The target is the bacterial transcriptional regulator MraZ.

Target sequence: MNQYAFIGQYRHAMDDKGRILIPKPFRSDGDGNQISSYVLTMGYEPCLCLFPKRKWLQIVSDITRTPPTDDFGRLFLRKVLSRAVYQNPDKIGRIIVPQELRSYAELDSDVFINGVIDKIEIWDITVWEQYMKSVRDNKEELDRKFMELGF

Starting binder sequence: SVEEEVEDLLEDMADTFSELWRRFQAGQKSKDPEKRRRARERFIEFARYDLEEYLEALEEILEEAEAQ

Backbone model:
Amino acid sequence: MNQYAFIGQYRHAMDDKGRILIPKPFRSDGDGNQISSYVLTMGYEPCLCLFPKRKWLQIVSDITRTPPTDDFGRLFLRKVLSRAVYQNPDKIGRIIVPQELRSYAELDSDVFINGVIDKIEIWDITVWEQYMKSVRDNKEELDRKFMELGF
Amino acid sequence: SVEEEVEDLLEDMADTFSELWRRFQAGQKSKDPEKRRRARERFIEFARYDLEEYLEALEEILEEAEAQ
């Protein structure tokens, strides 16, 4: 099983057709093999998640083995899976963000494309700045979490 | 065909850079010099990344055609 180690933040435009260039470092796995298929869906925060297809299939396999029977688990399946789309980057490395996902994440023009270890997040720049401002307003909780993770 | 693939890619590239150029021009209309400078930096940065990808794609198309 390949490990993914996506880190860093990249900035680019979403074009008028909803296309976003995946940064080159996010197109290779930890062994240096090219990633040719992804799944794009909604994130928990007001952003999008982009998973390498292999990682996505692991998530789905785990769900299939132990399906949720609670209301929240079934809500997760309906909301997230109904909006998930497979994406194969085009010849220059772009994916297409469907209108529903653009609306969900409030994508307008420029985006941040962030590595989050085994997934990629896509944020509208303005939404990201507002989110980070609110995180600073919760400094005490953030400090506690840093200590829990060993920072 | 190879010709069709190259022509489609070149057309796509022209559209992409035209869009980047239009956004640059809009930013240049700002009365704030700092915003004008940032619009120039944005244009160069994004154009550079896009150009690198278009050149790699063109190279790949031509190399595949040679292998046939």

All structures and binding outcomes below come from prediction, not from measurement.

The first step was Y54→V, in the binder's second helix, where the tyrosine lay against target I92 and hydrogen-bonded to target R94. Introducing valine was predicted to lower binding sharply. The variant could not be placed on the target with confidence. Valine has neither the reach nor the polar tip of tyrosine, which probably explained the loss. The starting design remained the parent, the best design so far and the base for the next mutation.

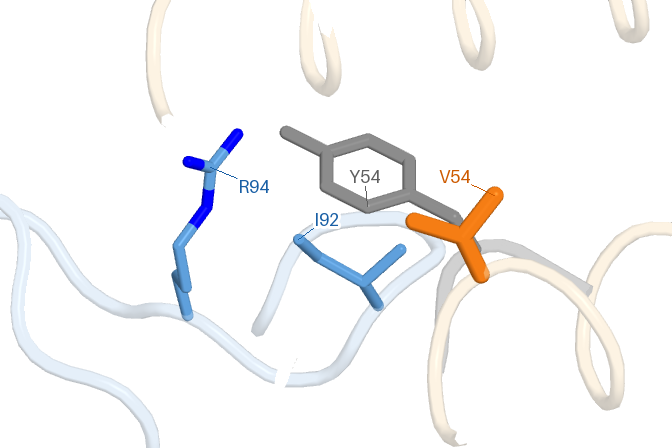
Y54→V beside target I92 and R94, with the old side chain in gray, the new one in orange and target residues in blue. These views use one predicted model apiece and draw its polar contacts as dashes; some don't hold up in repeat predictions, and the text doesn't count them.

R23→H changed a first-helix arginine that formed a salt bridge with target D16 and hydrogen bonds to target S109 and the M14 backbone. For the binder carrying histidine, predicted association was on par with the parent. H23 only grazed S109, and binder T16 and R22 also lost their links to target R94 and D16, respectively. The contacts did not explain why these losses cost so little. The mutation was not kept.

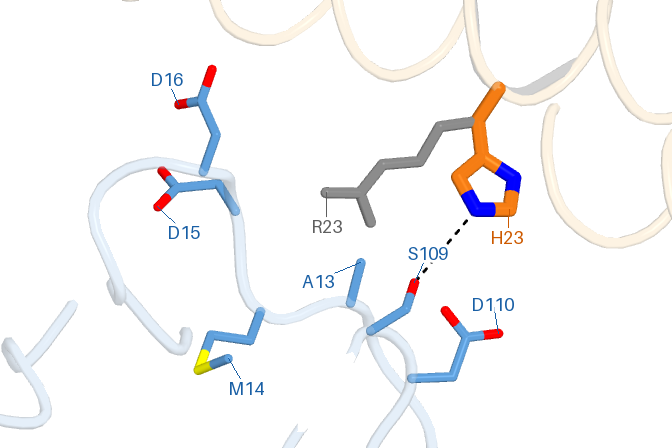
R23→H with target A13 to D16, S109 and D110.

E53→R reversed a charge in the second helix. The glutamate had rested on target L21 and I92 and formed salt bridges with target K24 and R27. Here, predicted binding became much worse, and no reliable pose emerged. A long, positive side chain was probably both crowded at this site and repelled by K24 and R27. The parent stood.

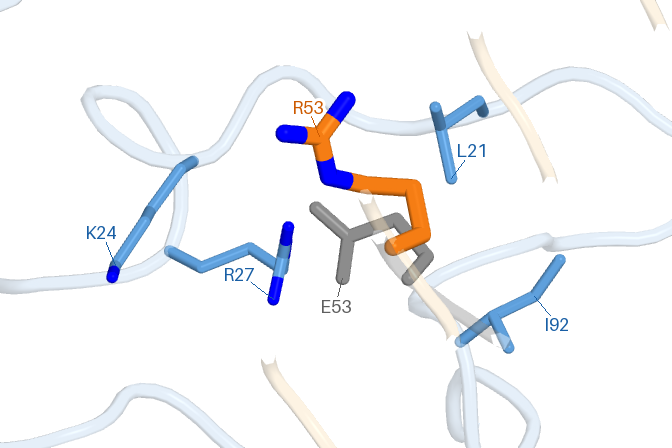
E53→R with target L21, K24, R27 and I92.

Y54→F removed only the hydroxyl from the tyrosine that touched target I92 and R94. The predicted effect on binding was strongly detrimental, and the binder's placement became uncertain. Since phenylalanine preserves the ring, the result suggested that hydrophobic packing alone was insufficient and that the polar contact with R94 mattered. Tyrosine was retained.

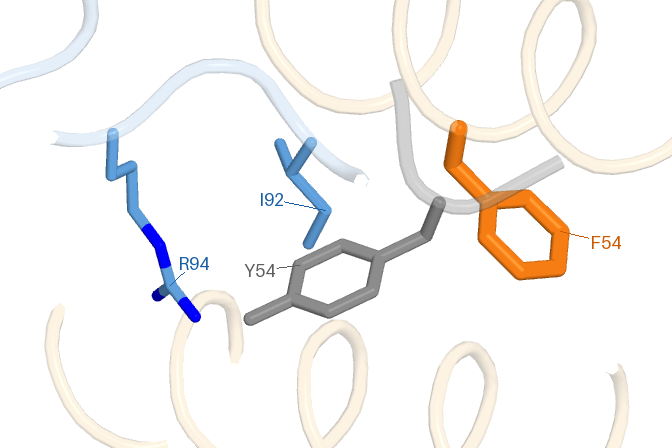
Y54→F beside target I92 and R94.

F46→Y added a hydroxyl to a second-helix ring that lay across target R11, H12, A13 and D110. This yielded a binder predicted to grip the target more firmly than the parent. Y46 preserved that packing and added a hydrogen bond to D110. Elsewhere, binder R42 settled against target R11, while the hydrogen bonds from binder T16 to target R94 and from binder R23 to target S109 disappeared. The gain plausibly came from offering a donor to a nearby carboxylate without sacrificing the ring. This variant became the parent.

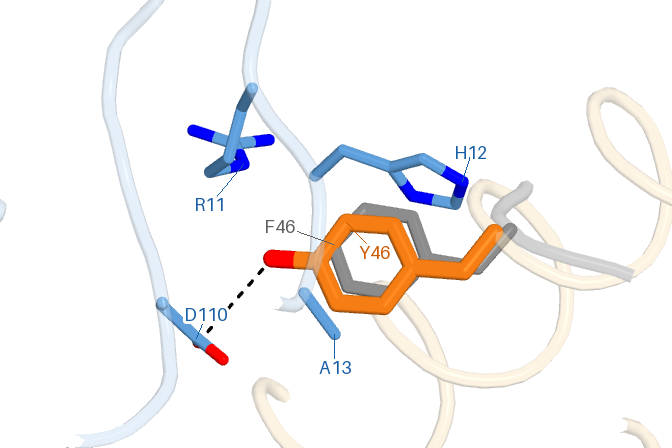
F46→Y with target R11, H12, A13 and D110.

Y49→Q, about one turn farther along the helix, replaced a ring that touched target H12 and L21. Predicted binding strength was level with the parent. Q49 stayed against H12 and hydrogen-bonded to the target R11 backbone, but the L21 contact was gone, as was a salt bridge between binder E45 and R11. The new polar contact may have offset these losses. The parent was unchanged.

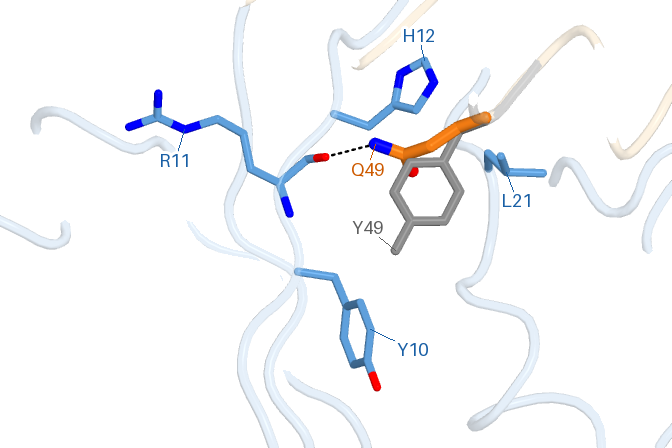
Y49→Q with target Y10, R11, H12 and L21.

R23→H was next tried in the Y46 background, where the arginine engaged target D16 and the M14 backbone. Introducing histidine was predicted to lower binding. H23 again merely brushed target S109. Binder Y46 gained a hydrogen bond to target R11, but binder R42 and E45 lost their salt bridges to target D110 and R11, respectively. Histidine, shorter and mostly uncharged, replaced arginine's contacts in neither background, so the different outcome may have reflected these more distant losses. R23 stayed.

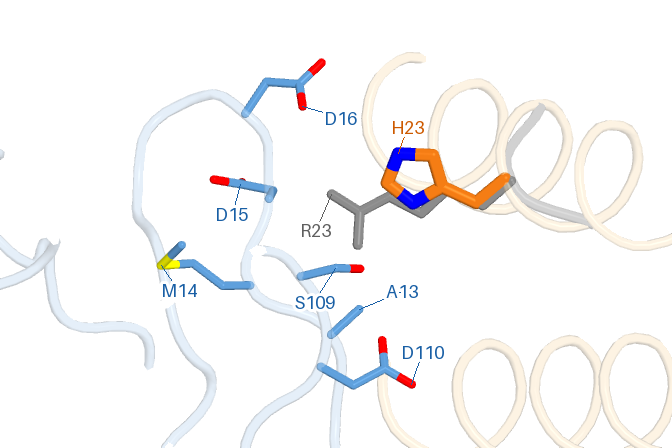
R23→H in the Y46 background, with target A13 to D16, S109 and D110.

D12→Y altered a first-helix aspartate that formed salt bridges with target R19 and R94. For the binder carrying tyrosine, predicted association was strongly disfavored relative to the parent. No dependable binding arrangement was found. A neutral ring cannot balance the arginines as a carboxylate does, and losing that charge was the likely cause. The mutation was discarded.

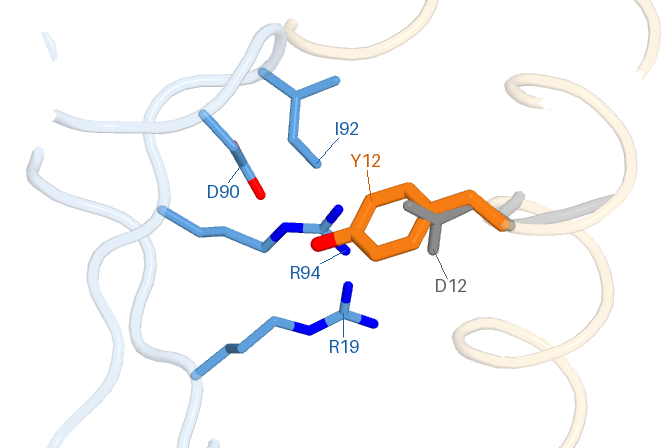
D12→Y laid onto the earlier design's pose, with target R19, D90, I92 and R94.

D12→W put a still larger ring in place of the aspartate paired with target R19 and R94. Predicted binding again got much worse, leaving the pose unresolved. Tryptophan can stack against arginine in other settings, but that possibility apparently did not make up for the missing negative charge. The parent kept D12.

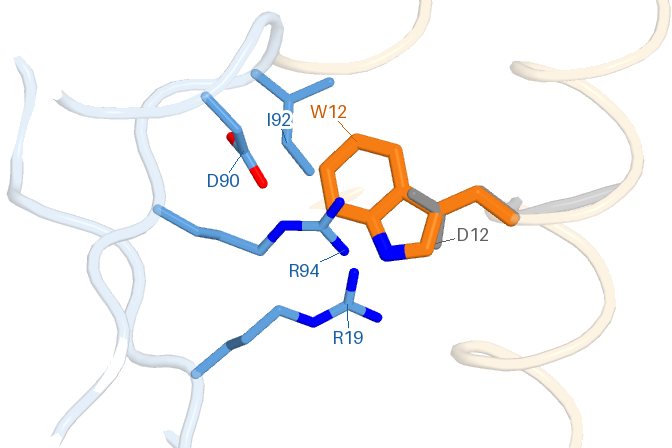
D12→W laid onto the earlier design's pose, with target R19, D90, I92 and R94.

Y54→H exchanged the tyrosine contacting target I92 and R94 for a smaller, polar ring. The predicted effect on binding was detrimental, though less so than with valine or phenylalanine in the earlier parent. H54 still rested on I92 but made no hydrogen bond to R94, and binder D50 lost its hydrogen bond to target H12. A ring with some polarity may have been a partial substitute that fell short of R94. It was not adopted.

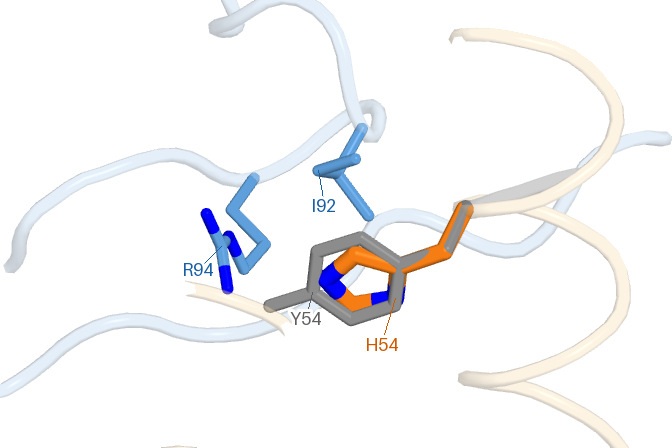
Y54→H beside target I92 and R94.

D12→P placed proline within the first helix, at the aspartate that bridged to target R19 and R94. This yielded a binder expected to hold the target far less firmly, with no trustworthy pose. Proline lacks a backbone amide hydrogen and may have distorted the helix, but the simplest explanation, shared with tyrosine and tryptophan, was loss of the carboxylate. The parent was retained.

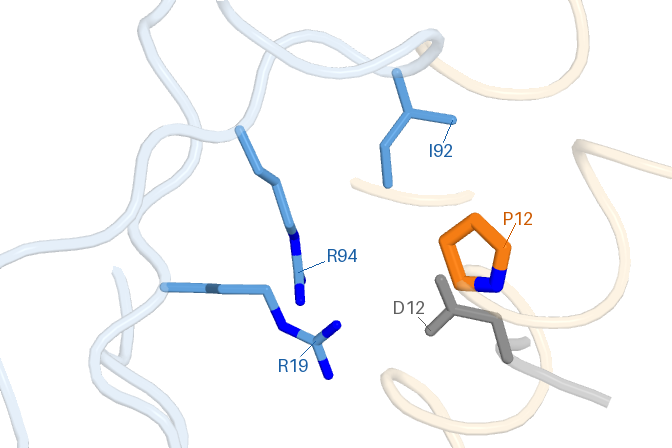
D12→P with target R19, I92 and R94.

Y54→Q substituted a flexible amide for the ring that lay on target I92 and bonded to R94. Predicted binding strength fell far below that of the parent, and the model did not settle on a convincing complex. Glutamine can form hydrogen bonds, so polarity without a ring seemed no more adequate than phenylalanine's ring without polarity. Y54 remained.

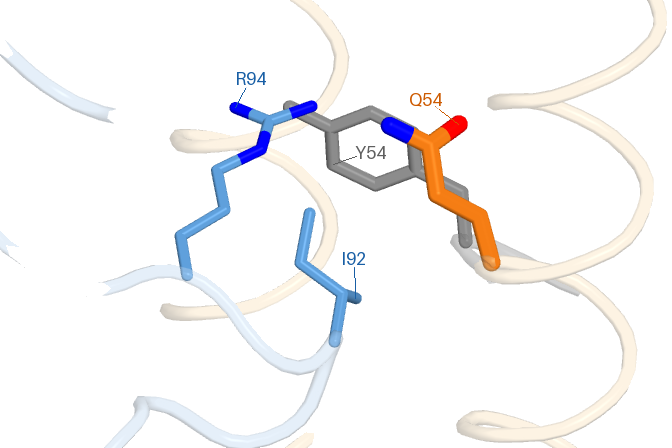
Y54→Q beside target I92 and R94.

A57→I enlarged a second-helix alanine that sat against target K91. Introducing isoleucine was predicted to reduce binding greatly, and the variant's position on the target was left in doubt. The helix probably approached K91 too closely to admit a branched side chain, and isoleucine also favors helices less than alanine does. The mutation was dropped.

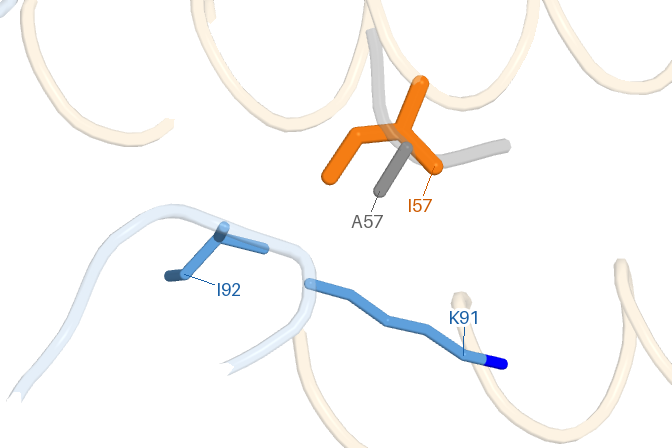
A57→I beside target K91 and I92.

Y54→A cut the side chain serving target I92 and R94 back to a methyl group. For this binder, predicted association was heavily disfavored relative to the parent, and no credible pose was obtained. Because alanine suits helices and is unlikely to clash, the result pointed to the loss of tyrosine's own interactions. The parent again stood.

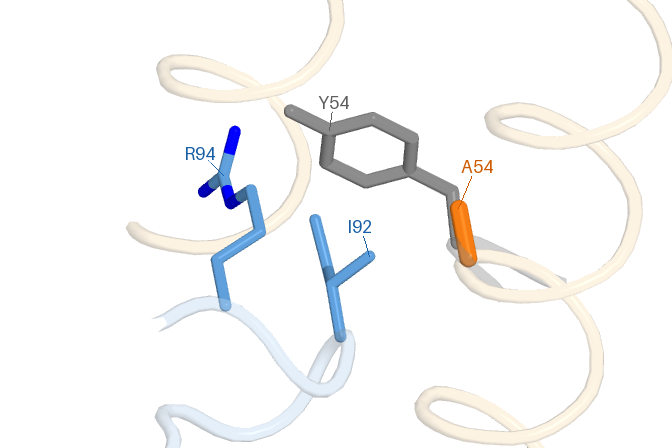
Y54→A beside target I92 and R94.

E52→D shortened a second-helix glutamate that made only glancing contact with target K24. In this case, predicted binding stayed about where it was. D52 formed a salt bridge with K24, but the pair brought no clear benefit, perhaps because binder E53 already supplied negative charge to that lysine. The parent kept its glutamate.

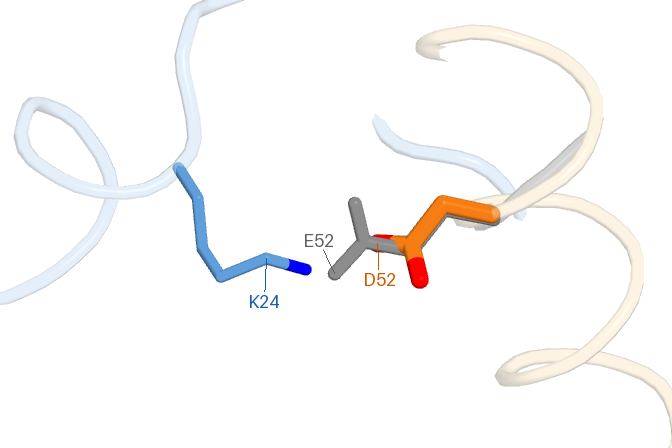
E52→D beside target K24.

R40→A removed a second-helix arginine that had no persistent contact with the target. The predicted effect on binding was neutral. A40 likewise stayed clear of the target, although binder R42 gained packing against target D110. Position 40 appeared to lie outside the binding surface, and the mutation was not carried forward.

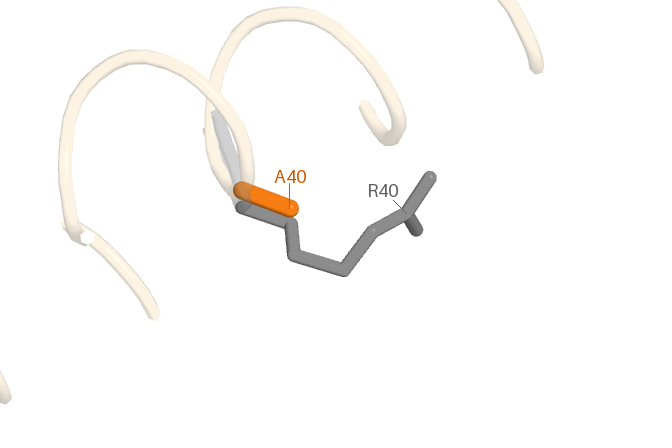
R40→A, with no target residue close enough to be drawn.

E53→A trimmed the glutamate that lay on target L21 and I92 and paired with target K24 and R27. This yielded a binder predicted to grip more firmly than the parent. A53 gave up the salt bridges but still touched L21 and I92, while binder E56 paired with K24 and R27. Binder T16 regained its hydrogen bond to target R94, binder E41 formed a salt bridge with target R11, and the packing of binder R42 shifted from R11 to D110. A small, helix-favoring residue may have fitted the hydrophobic patch better than either glutamate or arginine, with E56 meeting the need for charge. The mutation was kept.

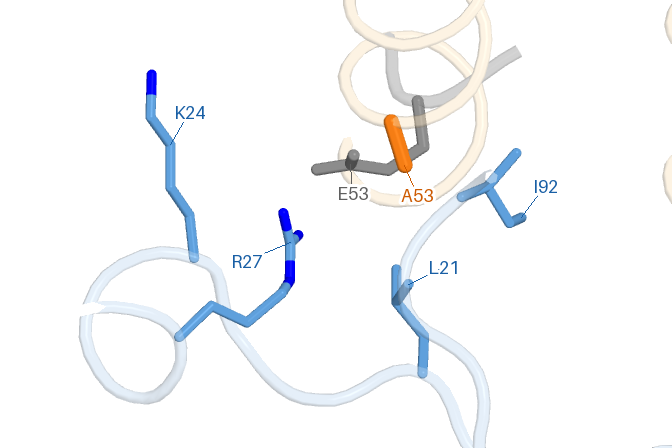
E53→A with target L21, K24, R27 and I92.

The best design overall was therefore F46→Y/E53→A. It had a confidently modelled interface and was predicted to bind far better than the starting design.

Final binder sequence: SVEEEVEDLLEDMADTFSELWRRFQAGQKSKDPEKRRRARERFIEYARYDLEAYLEALEEILEEAEAQ

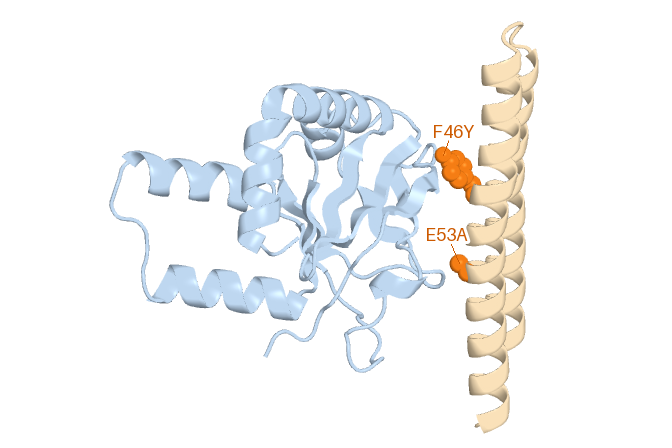
The final complex, with the target in pale blue, the binder in pale orange and the side chains that differ from the start as orange spheres.

Taken together, the predictions favored a binder anchored around target R94. At binder position 12, they favored aspartate facing target R19 and R94, since aromatic residues and proline were all very costly. At position 54, they favored tyrosine, whose ring covered target I92 while its hydroxyl reached R94. No replacement matched it, and histidine was only the least damaging.

Position 46 also did better with tyrosine, which lay across target R11 to A13 and hydrogen-bonded to D110. Small side chains were preferred at position 53, against target L21 and I92, and at position 57, near K91, with alanine the best tested at both. Arginine was the safer choice at position 23, opposite target D16, although its advantage depended on the background. Positions 40, 49 and 52 tolerated the substitutions tried. Binder E41 and E45 at target R11, R42 at D110, and E56 at K24 and R27 supplied further salt bridges, but were never tested by mutation.

The predictions argued against removing the charge at position 12, giving up either the ring or the hydroxyl at 54, placing a long positive side chain at 53, or adding branched bulk at 57.